# Minibinder variants against a bacterial GIY-YIG domain-containing protein

Target sequence: MQYVYLIKSQISNTKYIGCTSDLRKRMEEHSIGKVESTKNYRPAKLIGYEAFLLKSDAQRREKFLKTTEGRRLLKQQYRDILNK

Starting binder: QNLDAPVHTAEEVVEAAIAATEHFLRTGKLDAIDRFKERVEEWERRFGISIPFEPFPEEGVVRFFVNYDQ

In silico complex, binder last:
Amino acid sequence: MQYVYLIKSQISNTKYIGCTSDLRKRMEEHSIGKVESTKNYRPAKLIGYEAFLLKSDAQRREKFLKTTEGRRLLKQQYRDILNK
Amino acid sequence: QNLDAPVHTAEEVVEAAIAATEHFLRTGKLDAIDRFKERVEEWERRFGISIPFEPFPEEGVVRFFVNYDQ
Repeated sequence: MQYVYLIKSQISNTKYIGCTSDLRKRMEEHSIGKVESTKNYRPAKLIGYEAFLLKSDAQRREKFLKTTEGRRLLKQQYRDILNK
Repeated sequence: QNLDAPVHTAEEVVEAAIAATEHFLRTGKLDAIDRFKERVEEWERRFGISIPFEPFPEEGVVRFFVNYDQ
């Protein structure tokens, strides 16, 4: 079981896409500054996730979401949520 | 007015969403998802907020979104 998740910085509006098997533990790691790529964007809030039964599906989704096209579709998907 | 209510409500919703997601993915049963949907309706009614939640259990994936800016 794998989560592809999205967090958003509360001070810079920066978004980070990650993948984890333990979402609660990973959110704690982000919060306490253990994740180098996001430590400077704290505080950050979880704004959504996709949970997959199969790790390969989650890895494929994460890879896609990190492309230019994937980021465009993600912005459209969250438009009503993220844009007020 | 409780100034902490929106923050605590959002954290509570996320914890409940994760728990329902874990139960479904572990068991293949929708009962926890159905109960979570009922709790979402109660939260939206009680606090006057919008909590977009879109599970797609039949596809082997659960999607959850939280809007903090309502």

All structures and outcomes here are computed predictions, and none has been checked by experiment.

## 1. Ala17Asp

The binder's Ala17, in helix 1, hydrogen-bonds through its backbone to target Tyr49. With aspartate there, the design is predicted to bind much more weakly than the start, which remains the incumbent. No reliable pose emerges; burying a charge beside the tyrosine is probably costly.

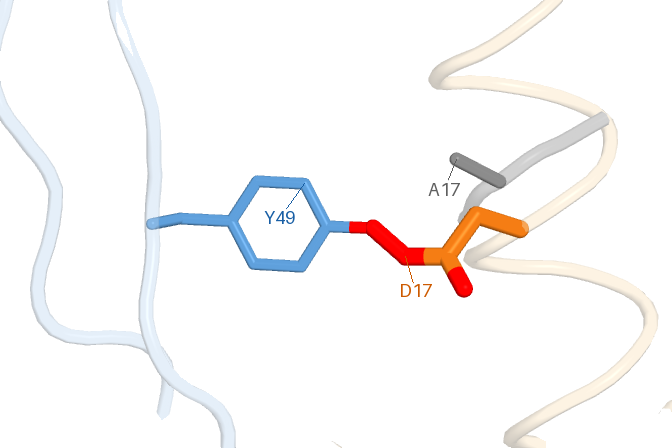
Ala17Asp beside target Tyr49, with the old side chain gray, the new one orange and target residues blue. The close-ups each come from a single predicted structure, whose polar contacts are dashed; a bond that most other predictions lack is treated as absent in the text.

## 2. Ala17Glu

Glutamate replaces the same alanine next to target Tyr49. The predicted loss is large, and the binder's placement is uncertain. A longer acid fares no better, suggesting that the site tolerates charge or extra bulk poorly.

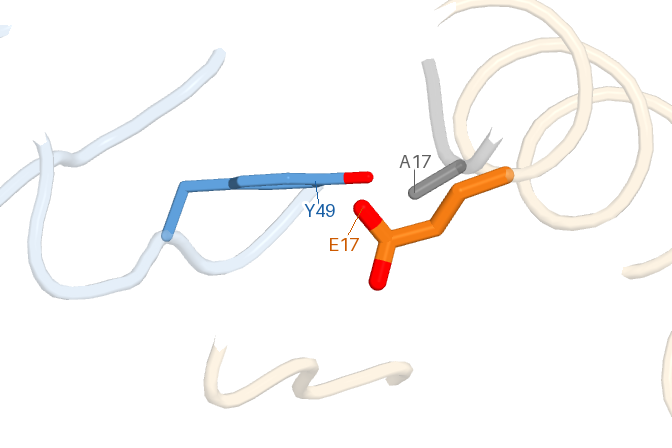
Ala17Glu beside target Tyr49.

## 3. Arg63Lys and Phe64Arg

In binder strand 2, Arg63 forms a salt bridge with target Glu50, close to target Arg61, while Phe64 meets target Tyr49 through both backbone and side chain. Computed binding goes down sharply. Without a dependable pose, either a poorer salt bridge or trading a ring for a charge could be responsible.

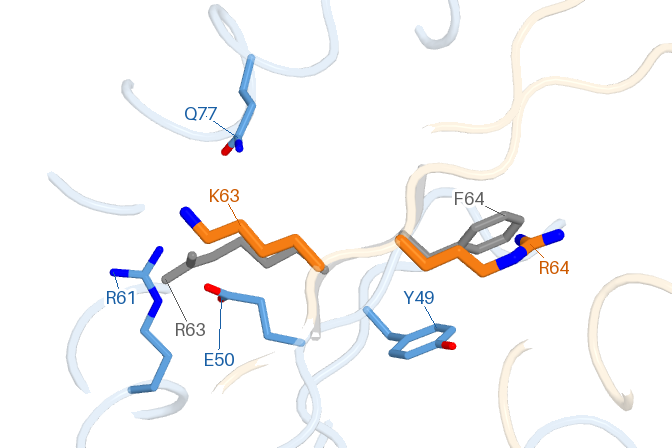
Arg63Lys and Phe64Arg with target Tyr49, Glu50 and Arg61.

## 4. Asn67Asp and Tyr68Phe

Binder Asn67 has no consistent partner; Tyr68, in the following loop, lies against target Lys45 and Ile47 and hydrogen-bonds to the Leu46 backbone. Predicted binding is essentially unchanged, so the incumbent stays. Asp67 reaches target Ile81 and Phe68 keeps only Lys45, changes that may offset each other or matter little.

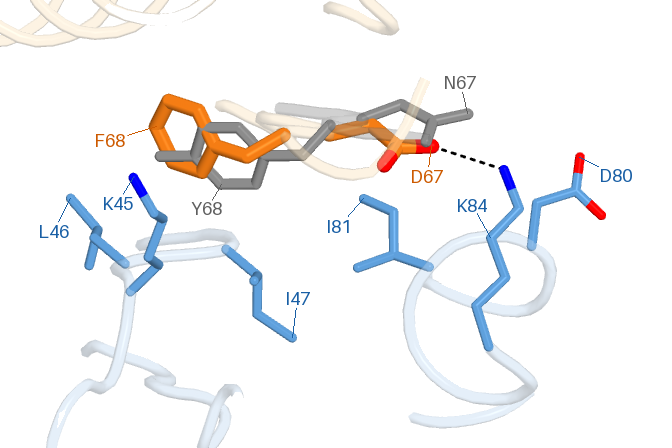
Asn67Asp and Tyr68Phe with target Lys45, Leu46, Ile47 and Ile81.

## 5. Phe64Tyr

This mutation adds a hydroxyl to the binder ring resting on target Tyr49. The design comes out behind in the prediction. Its contacts are uncertain, but the hydroxyl may lack room or a hydrogen-bond partner.

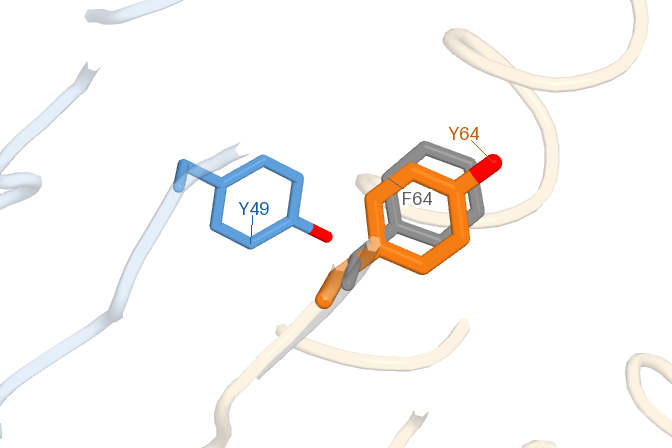
Phe64Tyr beside target Tyr49.

## 6. Val62Trp and Val66Met

Binder Val62 and Val66 pair backbone to backbone with target Ala51 and Ile47, respectively. Replacing both is predicted to weaken binding. No clear pose results. Valine favors strands, so the larger replacements may disturb this pairing, though their effects cannot be separated.

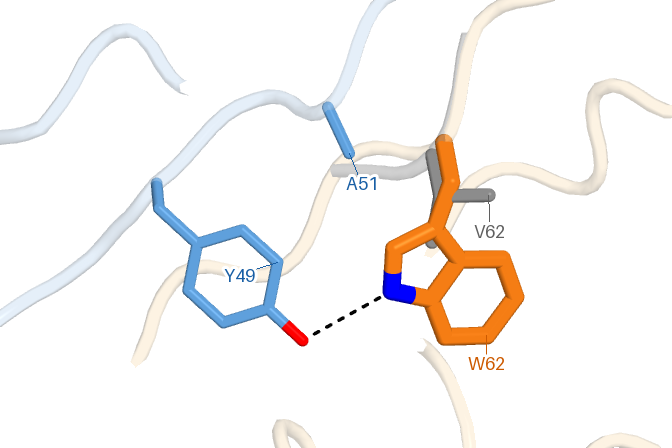
Val62Trp with target Tyr49 and Ala51.

## 7. Phe64Ile and Phe65Asn

Binder Phe64 touches target Tyr49, and Phe65 leans on the target's helical residues Gln77, Tyr78 and Ile81. The two mutations bring a predicted loss. The complex is poorly defined, plausibly because removing both rings sacrifices too much nonpolar surface.

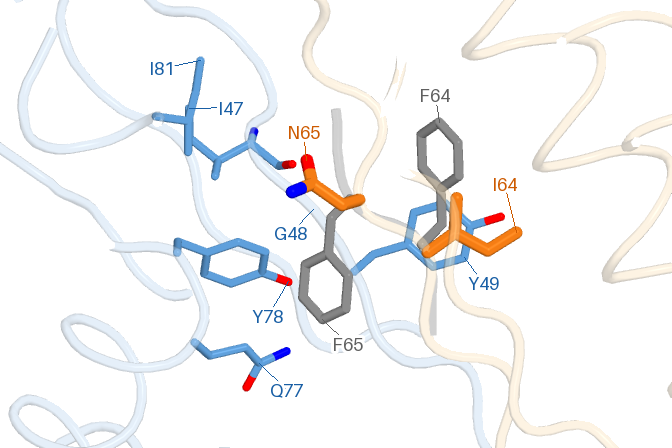
Phe64Ile and Phe65Asn with target Tyr49, Gln77, Tyr78 and Ile81.

## 8. Leu25Ile and Phe64Ile

Leu25, in binder helix 1, nestles among target Met1, Ala51 and Leu53, while Phe64 sits on target Tyr49. With isoleucine at both positions, computed binding goes down. No trustworthy contacts are available; branching near the backbone may fit either site badly.

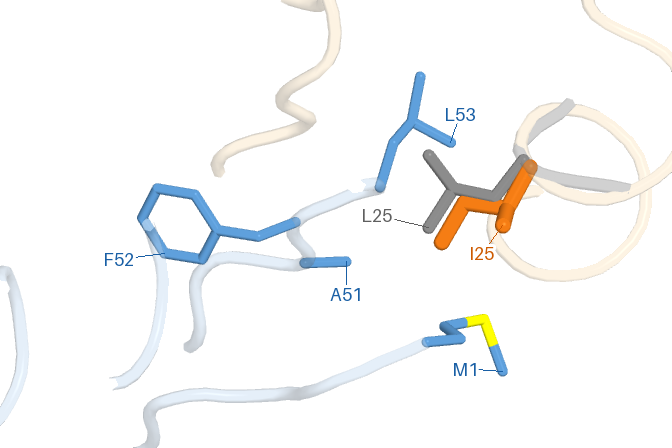
Leu25Ile with target Met1, Ala51 and Leu53.

## 9. Glu22Trp and Phe64Tyr

Binder Glu22 touches target Met1 and forms a salt bridge with Arg24; Phe64 adjoins target Tyr49. This design comes out far behind in the prediction, with no settled pose. The drop exceeds that for Phe64Tyr alone, suggesting an added cost from tryptophan's bulk or the missing salt bridge.

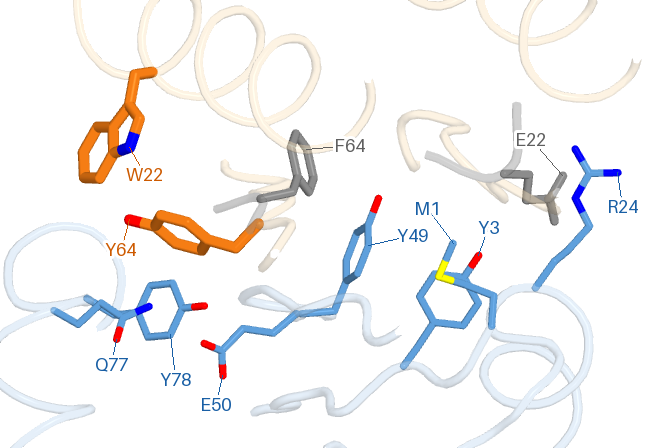
Glu22Trp and Phe64Tyr with target Met1, Arg24 and Tyr49.

## 10. Val61Leu and Phe65Leu

Binder Val61 contacts target Phe52, and Phe65 contacts target Gln77, Tyr78 and Ile81. With two leucines, the design is predicted to bind more tightly and becomes the incumbent. Leu61 spans target Glu50 and Phe52, while Leu65 rests on target Tyr78. The longer reach at 61 may help, but neither mutation is tested alone.

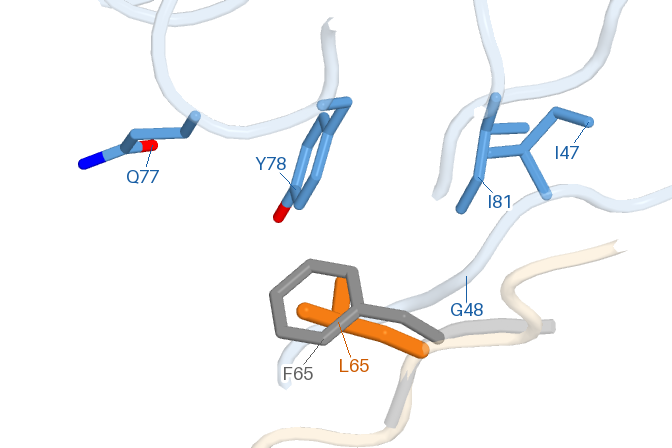
Phe65Leu with target Gln77, Tyr78 and Ile81.

## 11. Pro52Gly

Pro52, in binder strand 1, touches target Ile81 in the starting design but has no stable contact in the incumbent. Glycine gives a large predicted gain and is carried forward. Gly52 only grazes target Ile81, Leu82 and Lys84, yet other binder residues engage: Glu44 forms a salt bridge with Lys84, the Ile51 backbone hydrogen-bonds to that lysine, and Ser50 meets Leu82. Removing proline's rigid ring probably lets the strand settle against the target's C-terminal end.

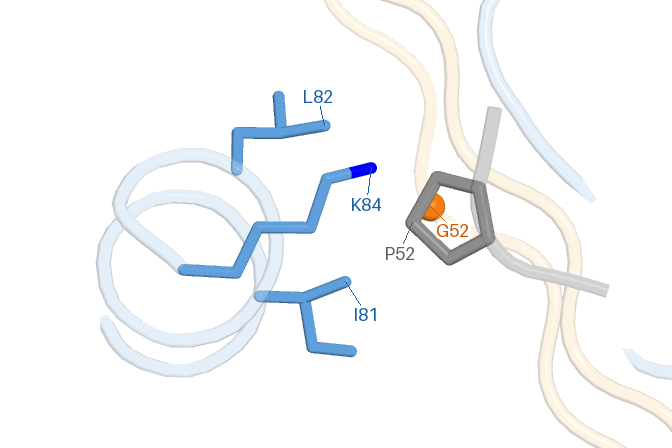
Pro52Gly with target Ile81, Leu82 and Lys84.

## 12. Phe53Met

Binder Phe53 only brushes target Tyr49. Methionine leaves computed binding about level and is not kept. Its contact is equally marginal, which may explain the tie, although binder Tyr68 regains its hydrogen bond to the target's Leu46 backbone.

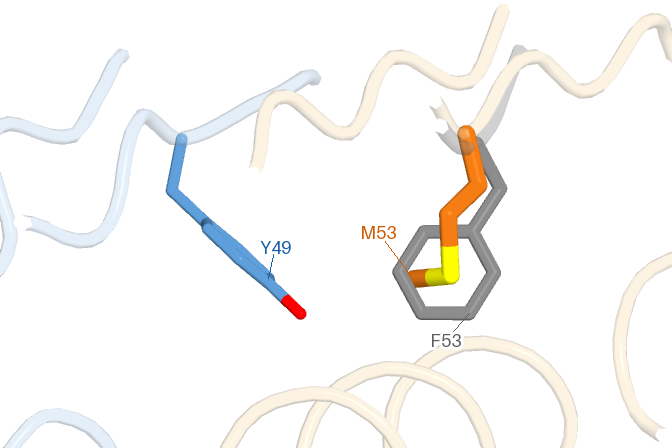
Phe53Met near target Tyr49.

## 13. Thr21Ala and Leu61Val

Binder Thr21 lies against target Tyr3 and Tyr49, hydrogen-bonding to the latter, and Leu61 covers target Glu50 and Phe52. Shrinking both is predicted to weaken binding. Val61 keeps both partners, but Ala21 merely skims target Met1 and Ala51. Helix 1 gains some contacts but loses Glu22's salt bridge to target Arg24. Losing the threonine's interactions is a plausible cause, though it is not isolated.

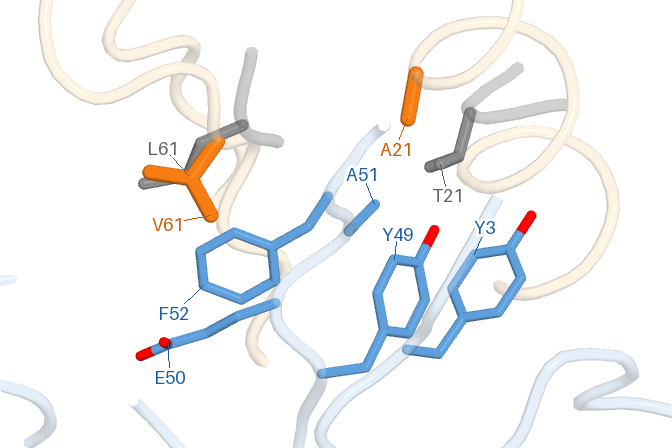
Thr21Ala and Leu61Val with target Tyr3, Tyr49, Glu50 and Phe52.

## 14. Val62His and Leu65Thr

In the incumbent, Val62 pairs with the backbone of target Ala51, and Leu65 touches target Tyr78 and Ile81. The mutated design is predicted to bind more weakly. His62 preserves the pairing, but Thr65 loses Ile81 and, among other shifts, binder Glu44 parts from target Lys84. A small polar residue may cover the target helix poorly; histidine could also contribute.

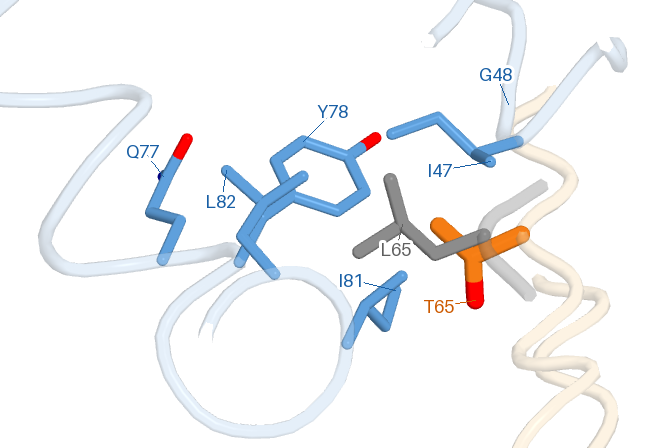
Leu65Thr with target Tyr78 and Ile81.

## 15. Glu59Asp

Glu59, in a binder loop, makes only glancing contact with target Asp57. Shortening it has no appreciable effect on predicted binding, and the incumbent stands. Asp59 keeps the same charge and the same faint contact, so the target probably sees little difference.

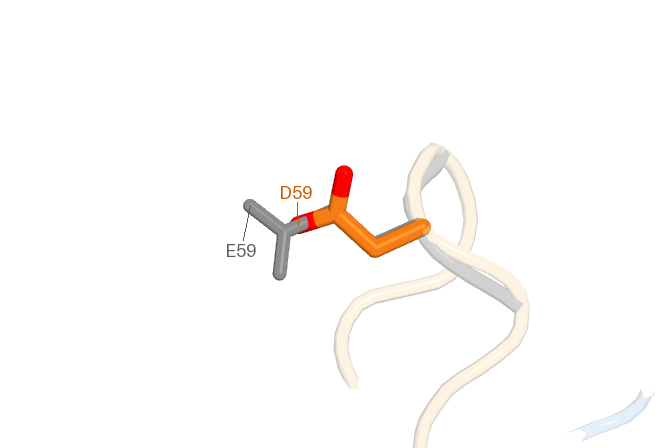
Glu59Asp, with no target residue near enough to be drawn.

## 16. Ile18Leu

Binder Ile18 fits against target Leu23, Arg24 and Tyr49. Leucine comes out about even in the prediction and is not carried forward. It retains those partners and adds target Tyr3 and a backbone hydrogen bond to Tyr49. Either isomer seems to fill the site adequately.

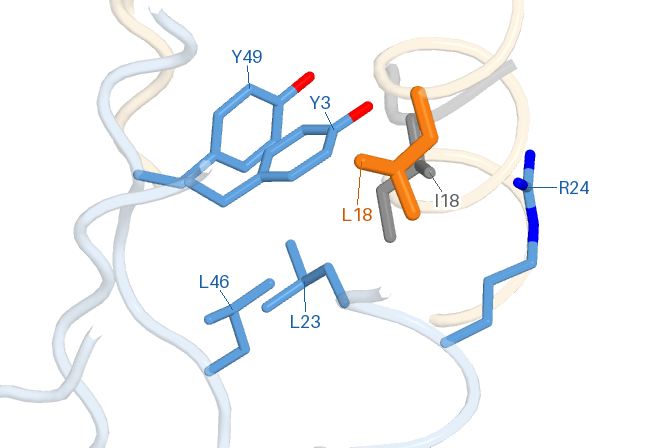
Ile18Leu with target Tyr3, Leu23, Arg24 and Tyr49.

## 17. Phe53Met and Leu65Phe

Binder Phe53 scarcely reaches target Tyr49, while Leu65 sits on target Tyr78 and Ile81. Computed binding goes up, making this design the incumbent. Phe65 now contacts target Gly48, Leu74, Tyr78, Ile81 and Leu82. Met53 stays peripheral, and binder Glu54 gains contact with Ile81. Since Phe53Met alone changes little, the ring likely drives the gain by filling the space between the target's strand and helix, perhaps helped by Gly52 or Met53.

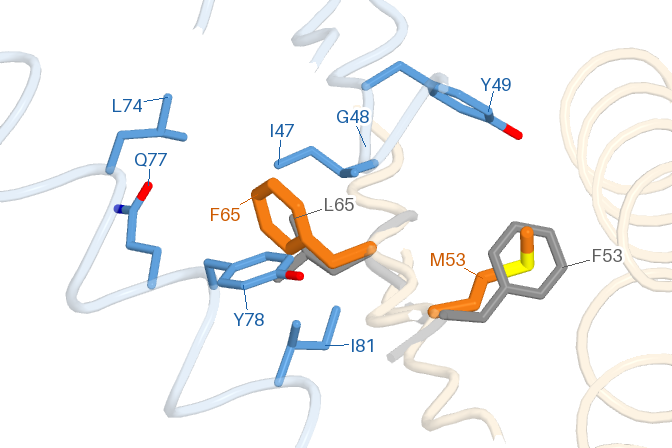
Phe53Met and Leu65Phe with target Gly48, Tyr49, Leu74, Tyr78 and Ile81.

## The final design and what the target wants

Design 17 is the overall best, predicted to bind much more tightly than the start. It carries Pro52Gly, Phe53Met and Val61Leu, with position 65 back to phenylalanine.

Final binder: QNLDAPVHTAEEVVEAAIAATEHFLRTGKLDAIDRFKERVEEWERRFGISIGMEPFPEEGLVRFFVNYDQ

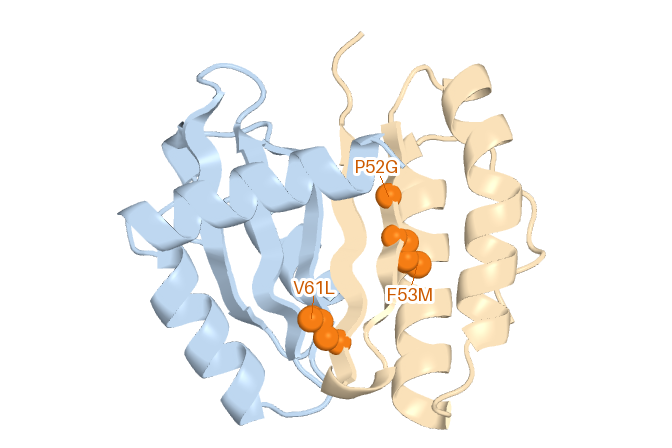
The final complex, with the target pale blue, the binder pale orange and side chains that differ from the start as orange spheres.

The predictions favor a binder strand that extends the target's sheet, with the backbones of Gly60, Val62, Phe64 and Val66 bonded to target Leu53, Ala51, Tyr49 and Ile47, respectively. They prefer phenylalanine at binder position 64, against Tyr49, and a large hydrophobic residue at 65, against target Tyr78 and Ile81. The best model also places Leu61 on target Phe52 and pairs Arg63 with target Glu50. In the binder's other strand, glycine is strongly favored over proline at 52.

Along binder helix 1, the favored pattern around target Tyr49 is a small alanine at 17, isoleucine or leucine at 18 and a hydrogen-bonding threonine at 21. Binder Glu15 and Glu22 complement target Arg24, and Leu25 covers target Met1 and Ala51. The modest changes tried at binder positions 53, 59, 67 and 68 are tolerated.

The predictions argue against acids at binder position 17 and tyrosine at 64. Less certainly, because these come only in paired mutations, they also disfavor polar residues at 65, tryptophan at 22 and bulkier replacements for the valines at 62 and 66.